# Tuning an antibody Fv against an HPr family protein

The target is an HPr family phosphocarrier protein from Planctomycetota: MWAGEGTLDEPVCQTTVQIRSQNGLHLRPAMQFVDLANQYDCEITIGNEKRRGDAKSIMHVIGLAAAAGTRLEITAKGPRAEEAVEVLRAFMERQTFDEEPSEDKK

The starting Fv, with heavy (H:) and light (L:) chains each numbered sequentially: VH: QVQLQESGPGLVKPSETLSLTCTVSGYSINSFDYLGWIRQPPGKGLEWIGSIVVGVIAFYNPSLKTRVTISVDTSKNQFSLKLSSVTAADTAVYYCARAMLVQGPNGGRRPSAFAIWGQGTMVTVSS VL: QSALTQPPSASGSPGQSVTISCTGTSSDVRYLNYVSWYQQHPGKAPKLMIYEVSKRASGVPDRFSGSKSGNTASLTVSGLQAEDEADYYCSSPASGGRLVFGGGTKLTVL

Every structure and outcome here comes from computational prediction, not from an experiment.

## 1. H:p.Gly104Arg

The predicted effect of H:p.Gly104Arg is to reduce affinity. H:Gly104, in CDR-H3, has no steady contact with the target, yet with arginine there the complex can no longer be modelled with confidence. Lost contacts do not explain this, though the loop may need glycine's flexibility or small size. The starting Fv remains the parent, the best design so far and the base for the next.

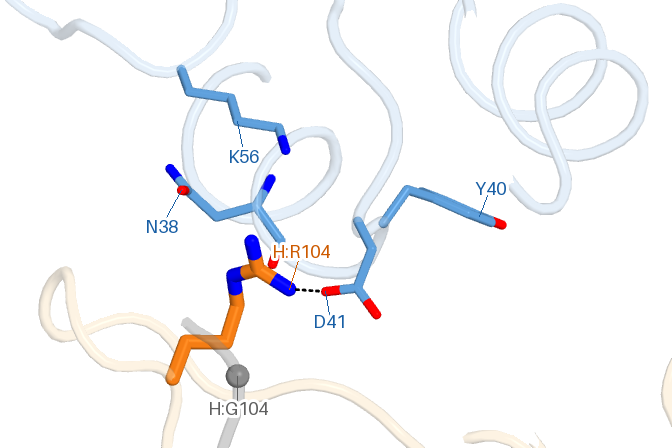
H:p.Gly104Arg near target Asn38, Tyr40, Asp41 and Lys56, with the old side chain gray, the new one orange and target residues blue. Dashes in these pictures mark polar contacts in a single prediction; some don't hold up in repeat predictions, and the text doesn't count them.

## 2. L:p.Arg30Glu

L:p.Arg30Glu is predicted to leave the binder holding the target less tightly. In the parent, this CDR-L1 arginine lies against target Glu10, forms a salt bridge with it and hydrogen-bonds to the backbone of target Asp9. The variant has no reliable pose. Glutamate brings negative charge to an acidic stretch, so repulsion is a plausible cause. The parent stays.

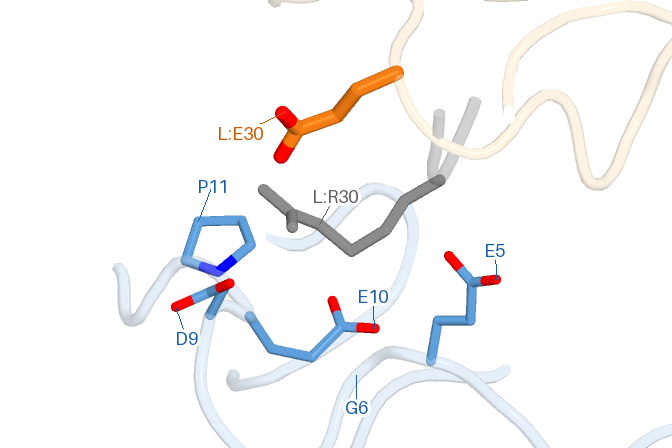
L:p.Arg30Glu laid onto the parent's pose, beside target Asp9, Glu10 and Pro11.

## 3. H:p.Ala58Leu and L:p.Gly97Arg

If H:p.Ala58Leu and L:p.Gly97Arg are engineered in together, the target is expected to find the binder a much looser partner. H:Ala58 in CDR-H2 only grazes target Asp104 and Lys105, while L:Gly97 in CDR-L3 brushes target Glu83. The variant's placement is uncertain. Either larger side chain might crowd its loop, but their effects cannot be separated, and both are dropped.

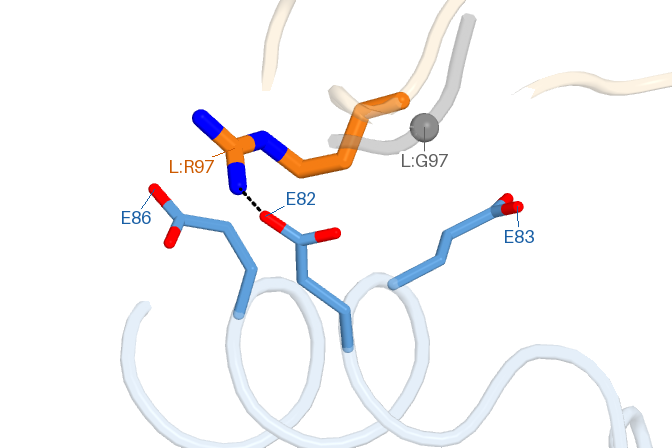
L:p.Gly97Arg with target Glu82, Glu83 and Glu86.

## 4. H:p.Phe32Ile

Following H:p.Phe32Ile, the complex shows greatly impaired predicted binding. The parent's CDR-H1 phenylalanine rests against target Gln32, Leu36 and Phe91, a largely nonpolar helical surface. Isoleucine is also hydrophobic, but it is smaller and branched, and it yields no dependable pose. The site seems to need the reach or flat face of the ring, so phenylalanine stays.

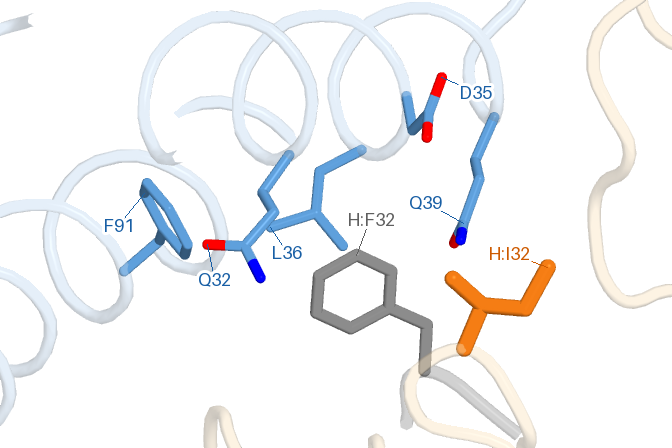
H:p.Phe32Ile among target Gln32, Leu36 and Phe91.

## 5. H:p.Arg109Leu and L:p.Tyr34Asp

Together, H:p.Arg109Leu and L:p.Tyr34Asp severely impair modelled binding. H:Arg109 in CDR-H3 hardly reaches target Gln39. L:Tyr34 in CDR-L1 does more, hydrogen-bonding to target Asp41 and leaning on target Pro79 and Arg80. The variant cannot be placed reliably. Aspartate removes the ring and puts a like charge near Asp41, which makes it a suspect, though this pair cannot establish that. Neither is kept.

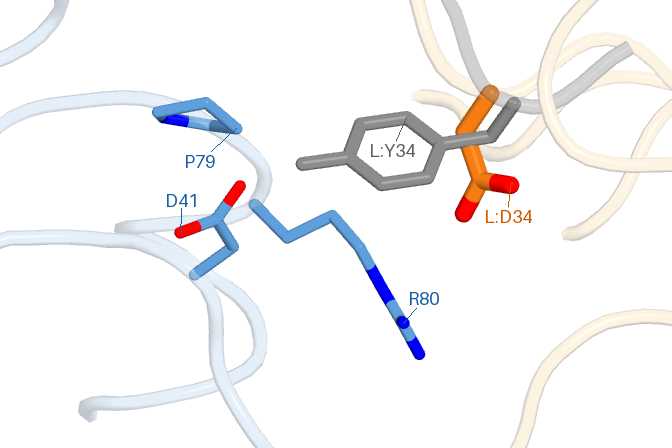
L:p.Tyr34Asp with target Asp41, Pro79 and Arg80.

## 6. H:p.Val54Glu and H:p.Arg110Met

The predicted effect of H:p.Val54Glu with H:p.Arg110Met is a large drop in affinity. H:Val54 in CDR-H2 has no regular partner on the target, whereas H:Arg110 in CDR-H3 lies along target Gln39 and pairs with the charge of target Asp41. No trustworthy pose emerges. Methionine cannot make that salt bridge, but the new glutamate could also be responsible. The parent is unchanged.

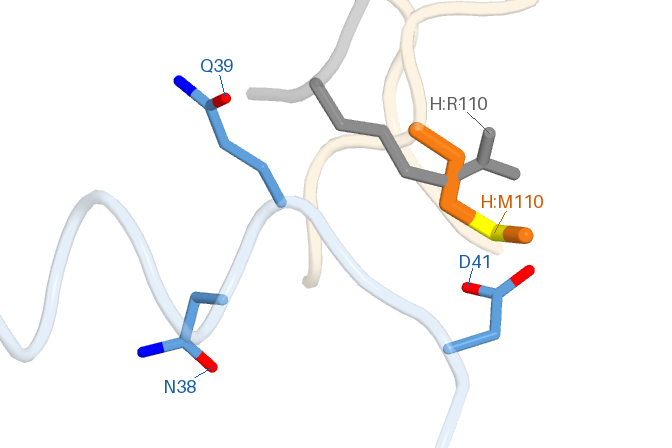
H:p.Arg110Met laid onto the parent's pose, near target Asn38, Gln39 and Asp41.

## 7. H:p.Ile52Leu and L:p.Asn33Asp

H:p.Ile52Leu and L:p.Asn33Asp are predicted to leave the binder holding the target more tightly. Neither position, in CDR-H2 and CDR-L1 respectively, contacts the target steadily before or after. The differences appear elsewhere: H:Asn106 settles against target Asn38, and L:Tyr31 meets target Pro11 and hydrogen-bonds to the backbone of target Asp9, while H:Phe32 loses touch with target Phe91.

The substitutions may adjust how the loops sit, but neither can be credited alone. Both enter the new parent.

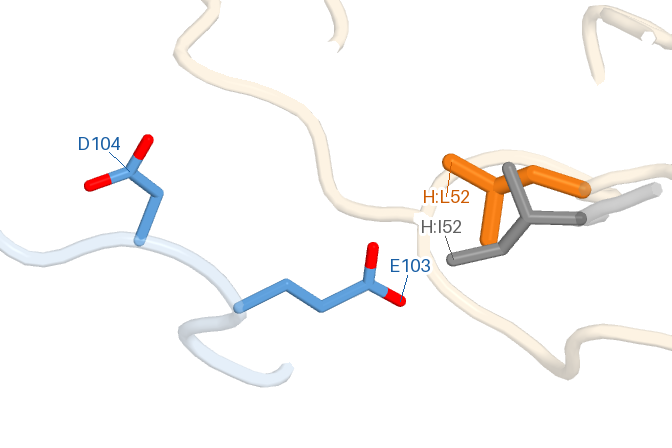
H:p.Ile52Leu with target Glu103 and Asp104.

## 8. H:p.Phe32Leu and H:p.Val56Ala

With H:p.Phe32Leu and H:p.Val56Ala built in, the target should find the binder a far looser partner, according to the prediction. In this parent, H:Phe32 covers target Gln32 and Leu36, and H:Val56 in CDR-H2 nestles against target Leu36, Val87 and Phe91. The variant's pose is unresolved. Both substitutions take bulk from the same hydrophobic patch, which may leave it poorly filled. This echoes design 4, although the share due to each is unknown. Both are discarded.

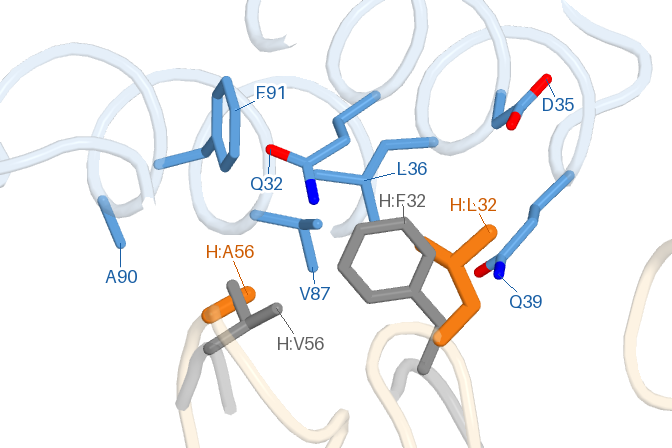
H:p.Phe32Leu and H:p.Val56Ala against target Gln32, Leu36, Val87 and Phe91.

## 9. L:p.Pro93Gln and L:p.Gly96Tyr

Following L:p.Pro93Gln and L:p.Gly96Tyr, computed binding is much weaker. In the parent's CDR-L3, L:Pro93 sits against target Arg80 and the backbone of L:Gly96 hydrogen-bonds to target Glu82. The variant finds no convincing placement. Proline restricts a backbone and glycine permits unusual turns, so replacing them may distort the loop that presents these contacts. Neither substitution goes forward.

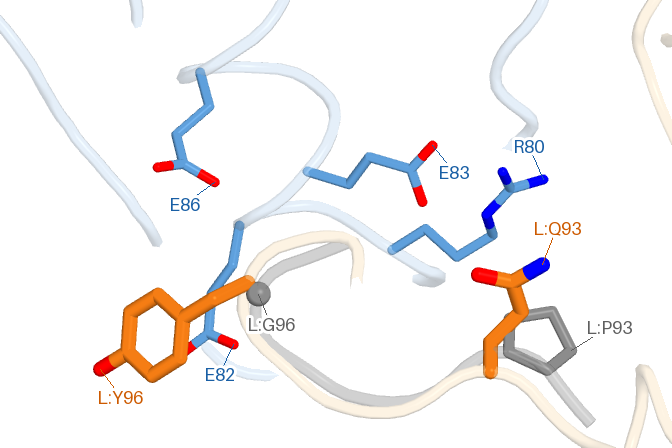
L:p.Pro93Gln and L:p.Gly96Tyr near target Arg80, Glu82, Glu83 and Glu86.

## 10. H:p.Tyr34Asn and L:p.Pro93Asp

H:p.Tyr34Asn with L:p.Pro93Asp sharply impairs predicted binding. H:Tyr34 in CDR-H1 only skims target Glu83, and L:Pro93 rests on target Arg80. An aspartate could in principle pair with that arginine, but there is no reliable pose to support the idea. Proline's shape may matter more than a complementary charge, although the heavy-chain change clouds that reading. The parent stays.

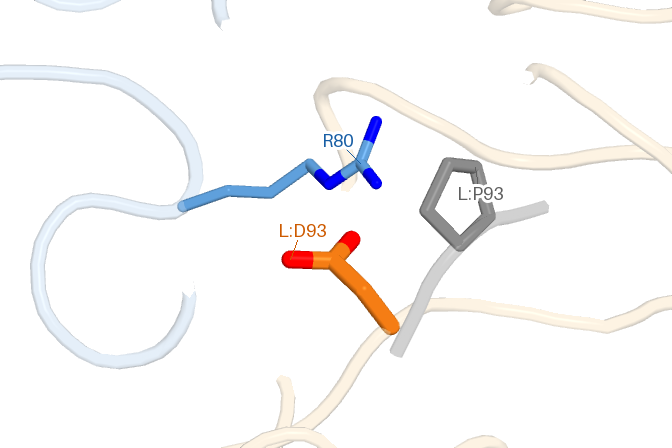
L:p.Pro93Asp beside target Arg80.

## 11. H:p.Pro105Gly

The predicted effect of H:p.Pro105Gly is lower affinity. This CDR-H3 proline lightly touches target Asn38, Tyr40, Asp41 and Lys56, while glycine keeps only the faint contact with Asn38. The pose shifts, and H:Phe32 regains target Phe91, evidently without making up the difference. Proline may help by stiffening the loop next to H:Asn106, and it is retained.

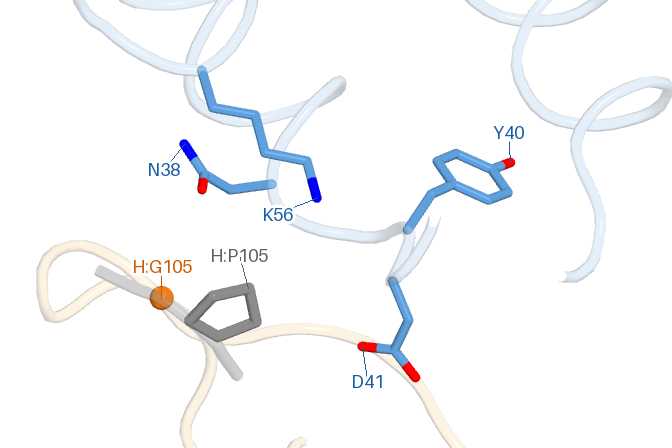
H:p.Pro105Gly with target Asn38, Tyr40, Asp41 and Lys56.

## 12. H:p.Phe59Leu and L:p.Gly96Arg

H:p.Phe59Leu and L:p.Gly96Arg are expected to leave the binder holding the target far less tightly. H:Phe59 in CDR-H2 spreads across target Glu83, Glu86 and Val87, and L:Gly96 makes its backbone hydrogen bond to target Glu82. The variant's binding mode is uncertain. Arginine looks suited to these glutamates but may not fit glycine's place, and leucine offers less surface than phenylalanine. Either could account for the loss, and both are dropped.

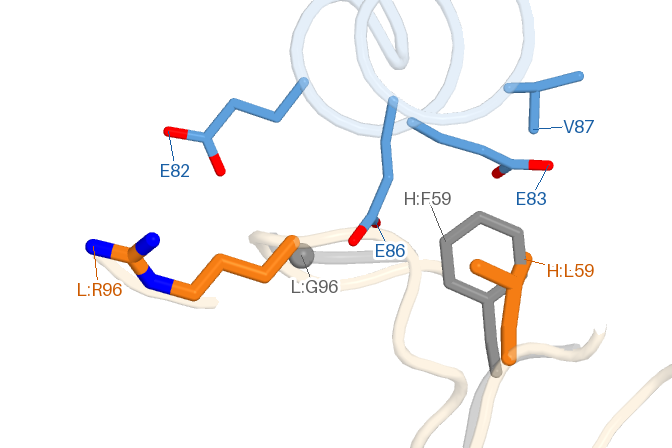
H:p.Phe59Leu and L:p.Gly96Arg along target Glu82, Glu83, Glu86 and Val87.

## 13. L:p.Gly96Asp and L:p.Gly97Leu

If L:p.Gly96Asp and L:p.Gly97Leu are introduced, the binder is predicted to be a much looser partner. These CDR-L3 glycines face target Glu82 and Glu83, the first bonding through its backbone and the second just within reach. No credible pose remains. Aspartate may be repelled here, but tyrosine and arginine at L:96 also appear in much weaker designs. A need for glycine would fit them all, though each came with a second substitution. The glycines stay.

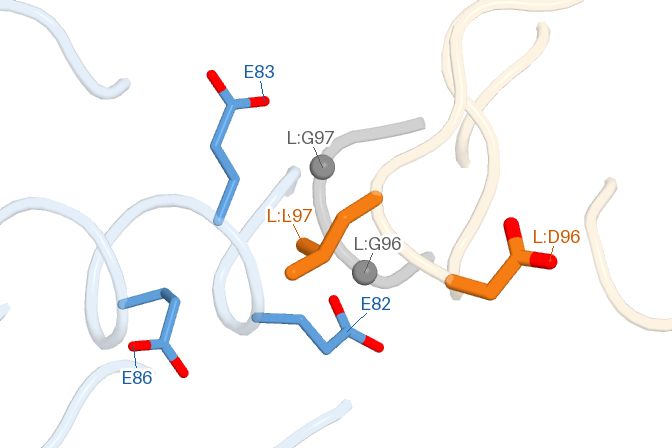
L:p.Gly96Asp and L:p.Gly97Leu facing target Glu82, Glu83 and Glu86.

## 14. L:p.Tyr34Gln

Following L:p.Tyr34Gln, the modelled complex shows severely impaired binding. The parent's tyrosine hydrogen-bonds to target Asp41 and fits against Asp41, Pro79 and Arg80 in the target's loops. Glutamine can also donate a hydrogen bond, yet the variant cannot be positioned with confidence. Together with design 5, this suggests that polarity is not enough and that the ring's length and surface matter. Tyrosine is kept.

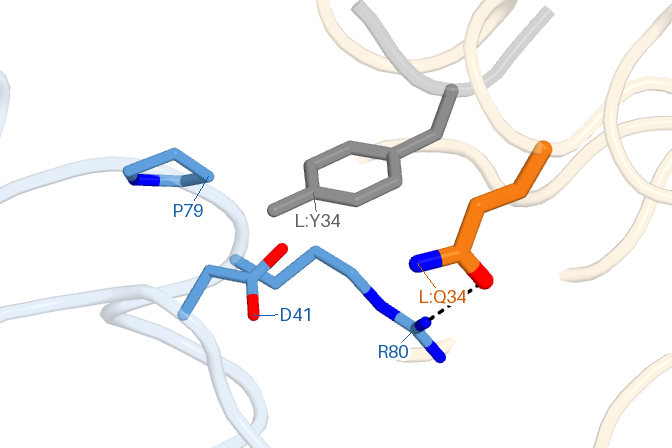
L:p.Tyr34Gln with target Asp41, Pro79 and Arg80.

## 15. L:p.Arg30Phe

L:p.Arg30Phe improves predicted binding. In this parent, L:Arg30 no longer has its salt bridge and merely grazes target Asp9, and phenylalanine makes no steady contact at all. The pose shifts, however. L:Tyr31 leaves target Asp9 and Pro11 for target Pro79 and Arg80, and H:Phe32 recovers target Phe91.

The benefit seems indirect. Set beside design 2, which had a different parent, it suggests that L:30 can do without positive charge but is ill suited to a negative one. This design becomes the parent.

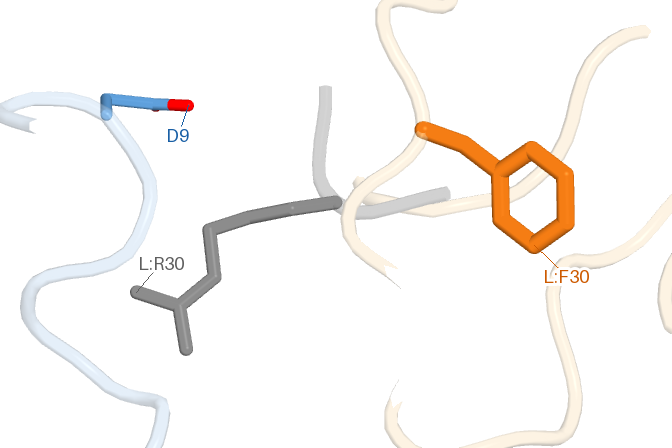
L:p.Arg30Phe near target Asp9.

## 16. L:p.Ser27Phe

The predicted effect of L:p.Ser27Phe is a large loss of affinity. Neither serine nor phenylalanine at this CDR-L1 position has a lasting target contact. The pose moves, bringing L:Phe30 against target Pro11 and L:Tyr34 against target Asp41, while L:Tyr31 loses target Pro79. These small exchanges do not explain so large a drop, though the bulky ring may disturb the loop. Serine stays.

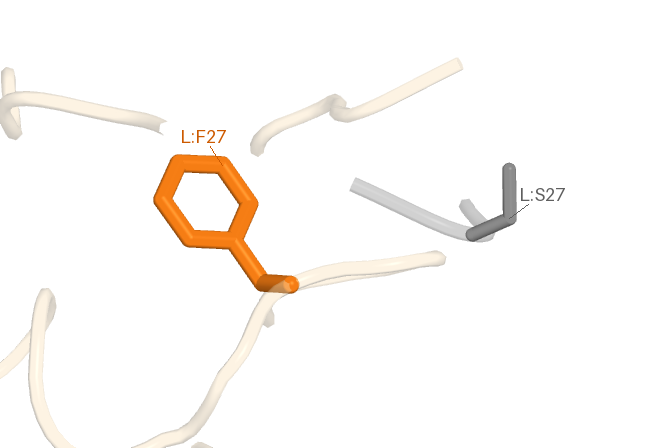
L:p.Ser27Phe with the parent laid onto the new pose and no target residue close enough to draw.

## 17. H:p.Tyr34Arg

H:p.Tyr34Arg is predicted to leave the binder holding the target far more tightly. In the current parent, this CDR-H1 tyrosine has no steady target contact. Arginine forms a salt bridge with target Glu83 and a hydrogen bond to target Tyr40. It also approaches the like charge of target Arg80, a cost the new interactions apparently outweigh. Its length and charge seem to reach partners that tyrosine leaves unused, and the substitution is kept.

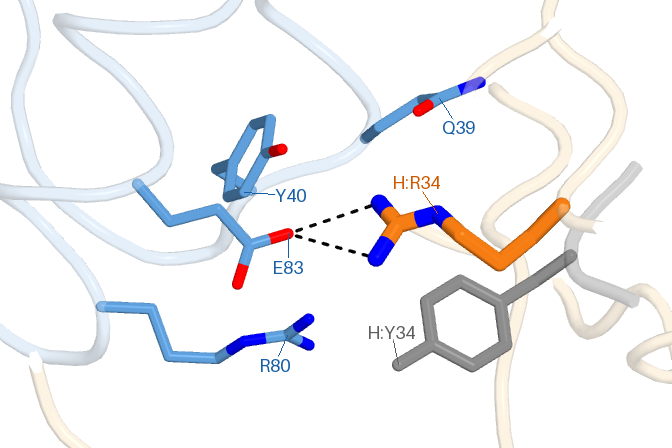
H:p.Tyr34Arg among target Gln39, Tyr40, Arg80 and Glu83.

## The resulting Fv

Design 17 is the best overall, combining H:p.Tyr34Arg, H:p.Ile52Leu, L:p.Arg30Phe and L:p.Asn33Asp. It has a confidently modelled interface and far better predicted binding than the starting Fv.

Its sequence is: VH: QVQLQESGPGLVKPSETLSLTCTVSGYSINSFDRLGWIRQPPGKGLEWIGSLVVGVIAFYNPSLKTRVTISVDTSKNQFSLKLSSVTAADTAVYYCARAMLVQGPNGGRRPSAFAIWGQGTMVTVSS VL: QSALTQPPSASGSPGQSVTISCTGTSSDVFYLDYVSWYQQHPGKAPKLMIYEVSKRASGVPDRFSGSKSGNTASLTVSGLQAEDEADYYCSSPASGGRLVFGGGTKLTVL

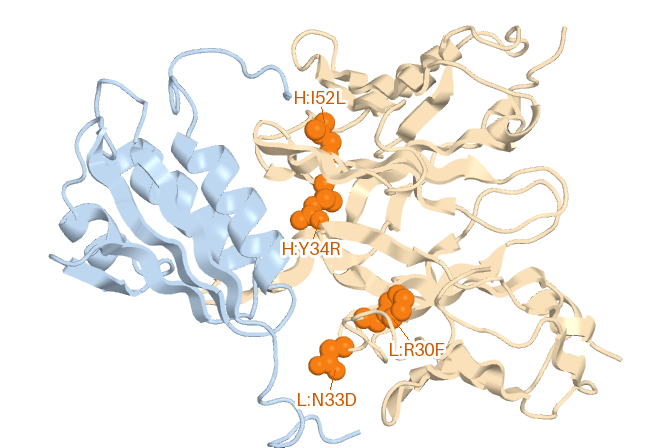
The whole final complex, with the target pale blue, the binder pale orange and side chains that differ from the start shown as orange spheres.

## What this target wants from a binder

The predictions favor generous hydrophobic coverage of the target's helical patch at Leu36, Val87, Ala90 and Phe91. H:Phe32, H:Val56, H:Ile57 and H:Phe59 supply it, with the clearest evidence for an aromatic ring at H:32.

Beside that patch, they favor a long, positive side chain at H:34 to reach target Glu83 and Tyr40. Tyrosine suits L:34, where it hydrogen-bonds to target Asp41 and joins L:Tyr31 and L:Pro93 around target Arg80. In CDR-H3, H:Asn106 engages target Asn38, while H:Arg110 and H:Pro111 lie against target Gln39. The starting salt bridges to target Glu10 and Asp41 are absent from the final model, so they appear dispensable.

The predictions also favor keeping the residues likely to shape the loops: H:Gly104, H:Pro105 and, on evidence from paired substitutions only, L:Pro93, L:Gly96 and L:Gly97. They argue against shrinking the hydrophobic contacts, placing negative charge at L:30 or adding bulk at L:27. Positions without steady target contact still deserve care, since changing them moves predicted binding in both directions.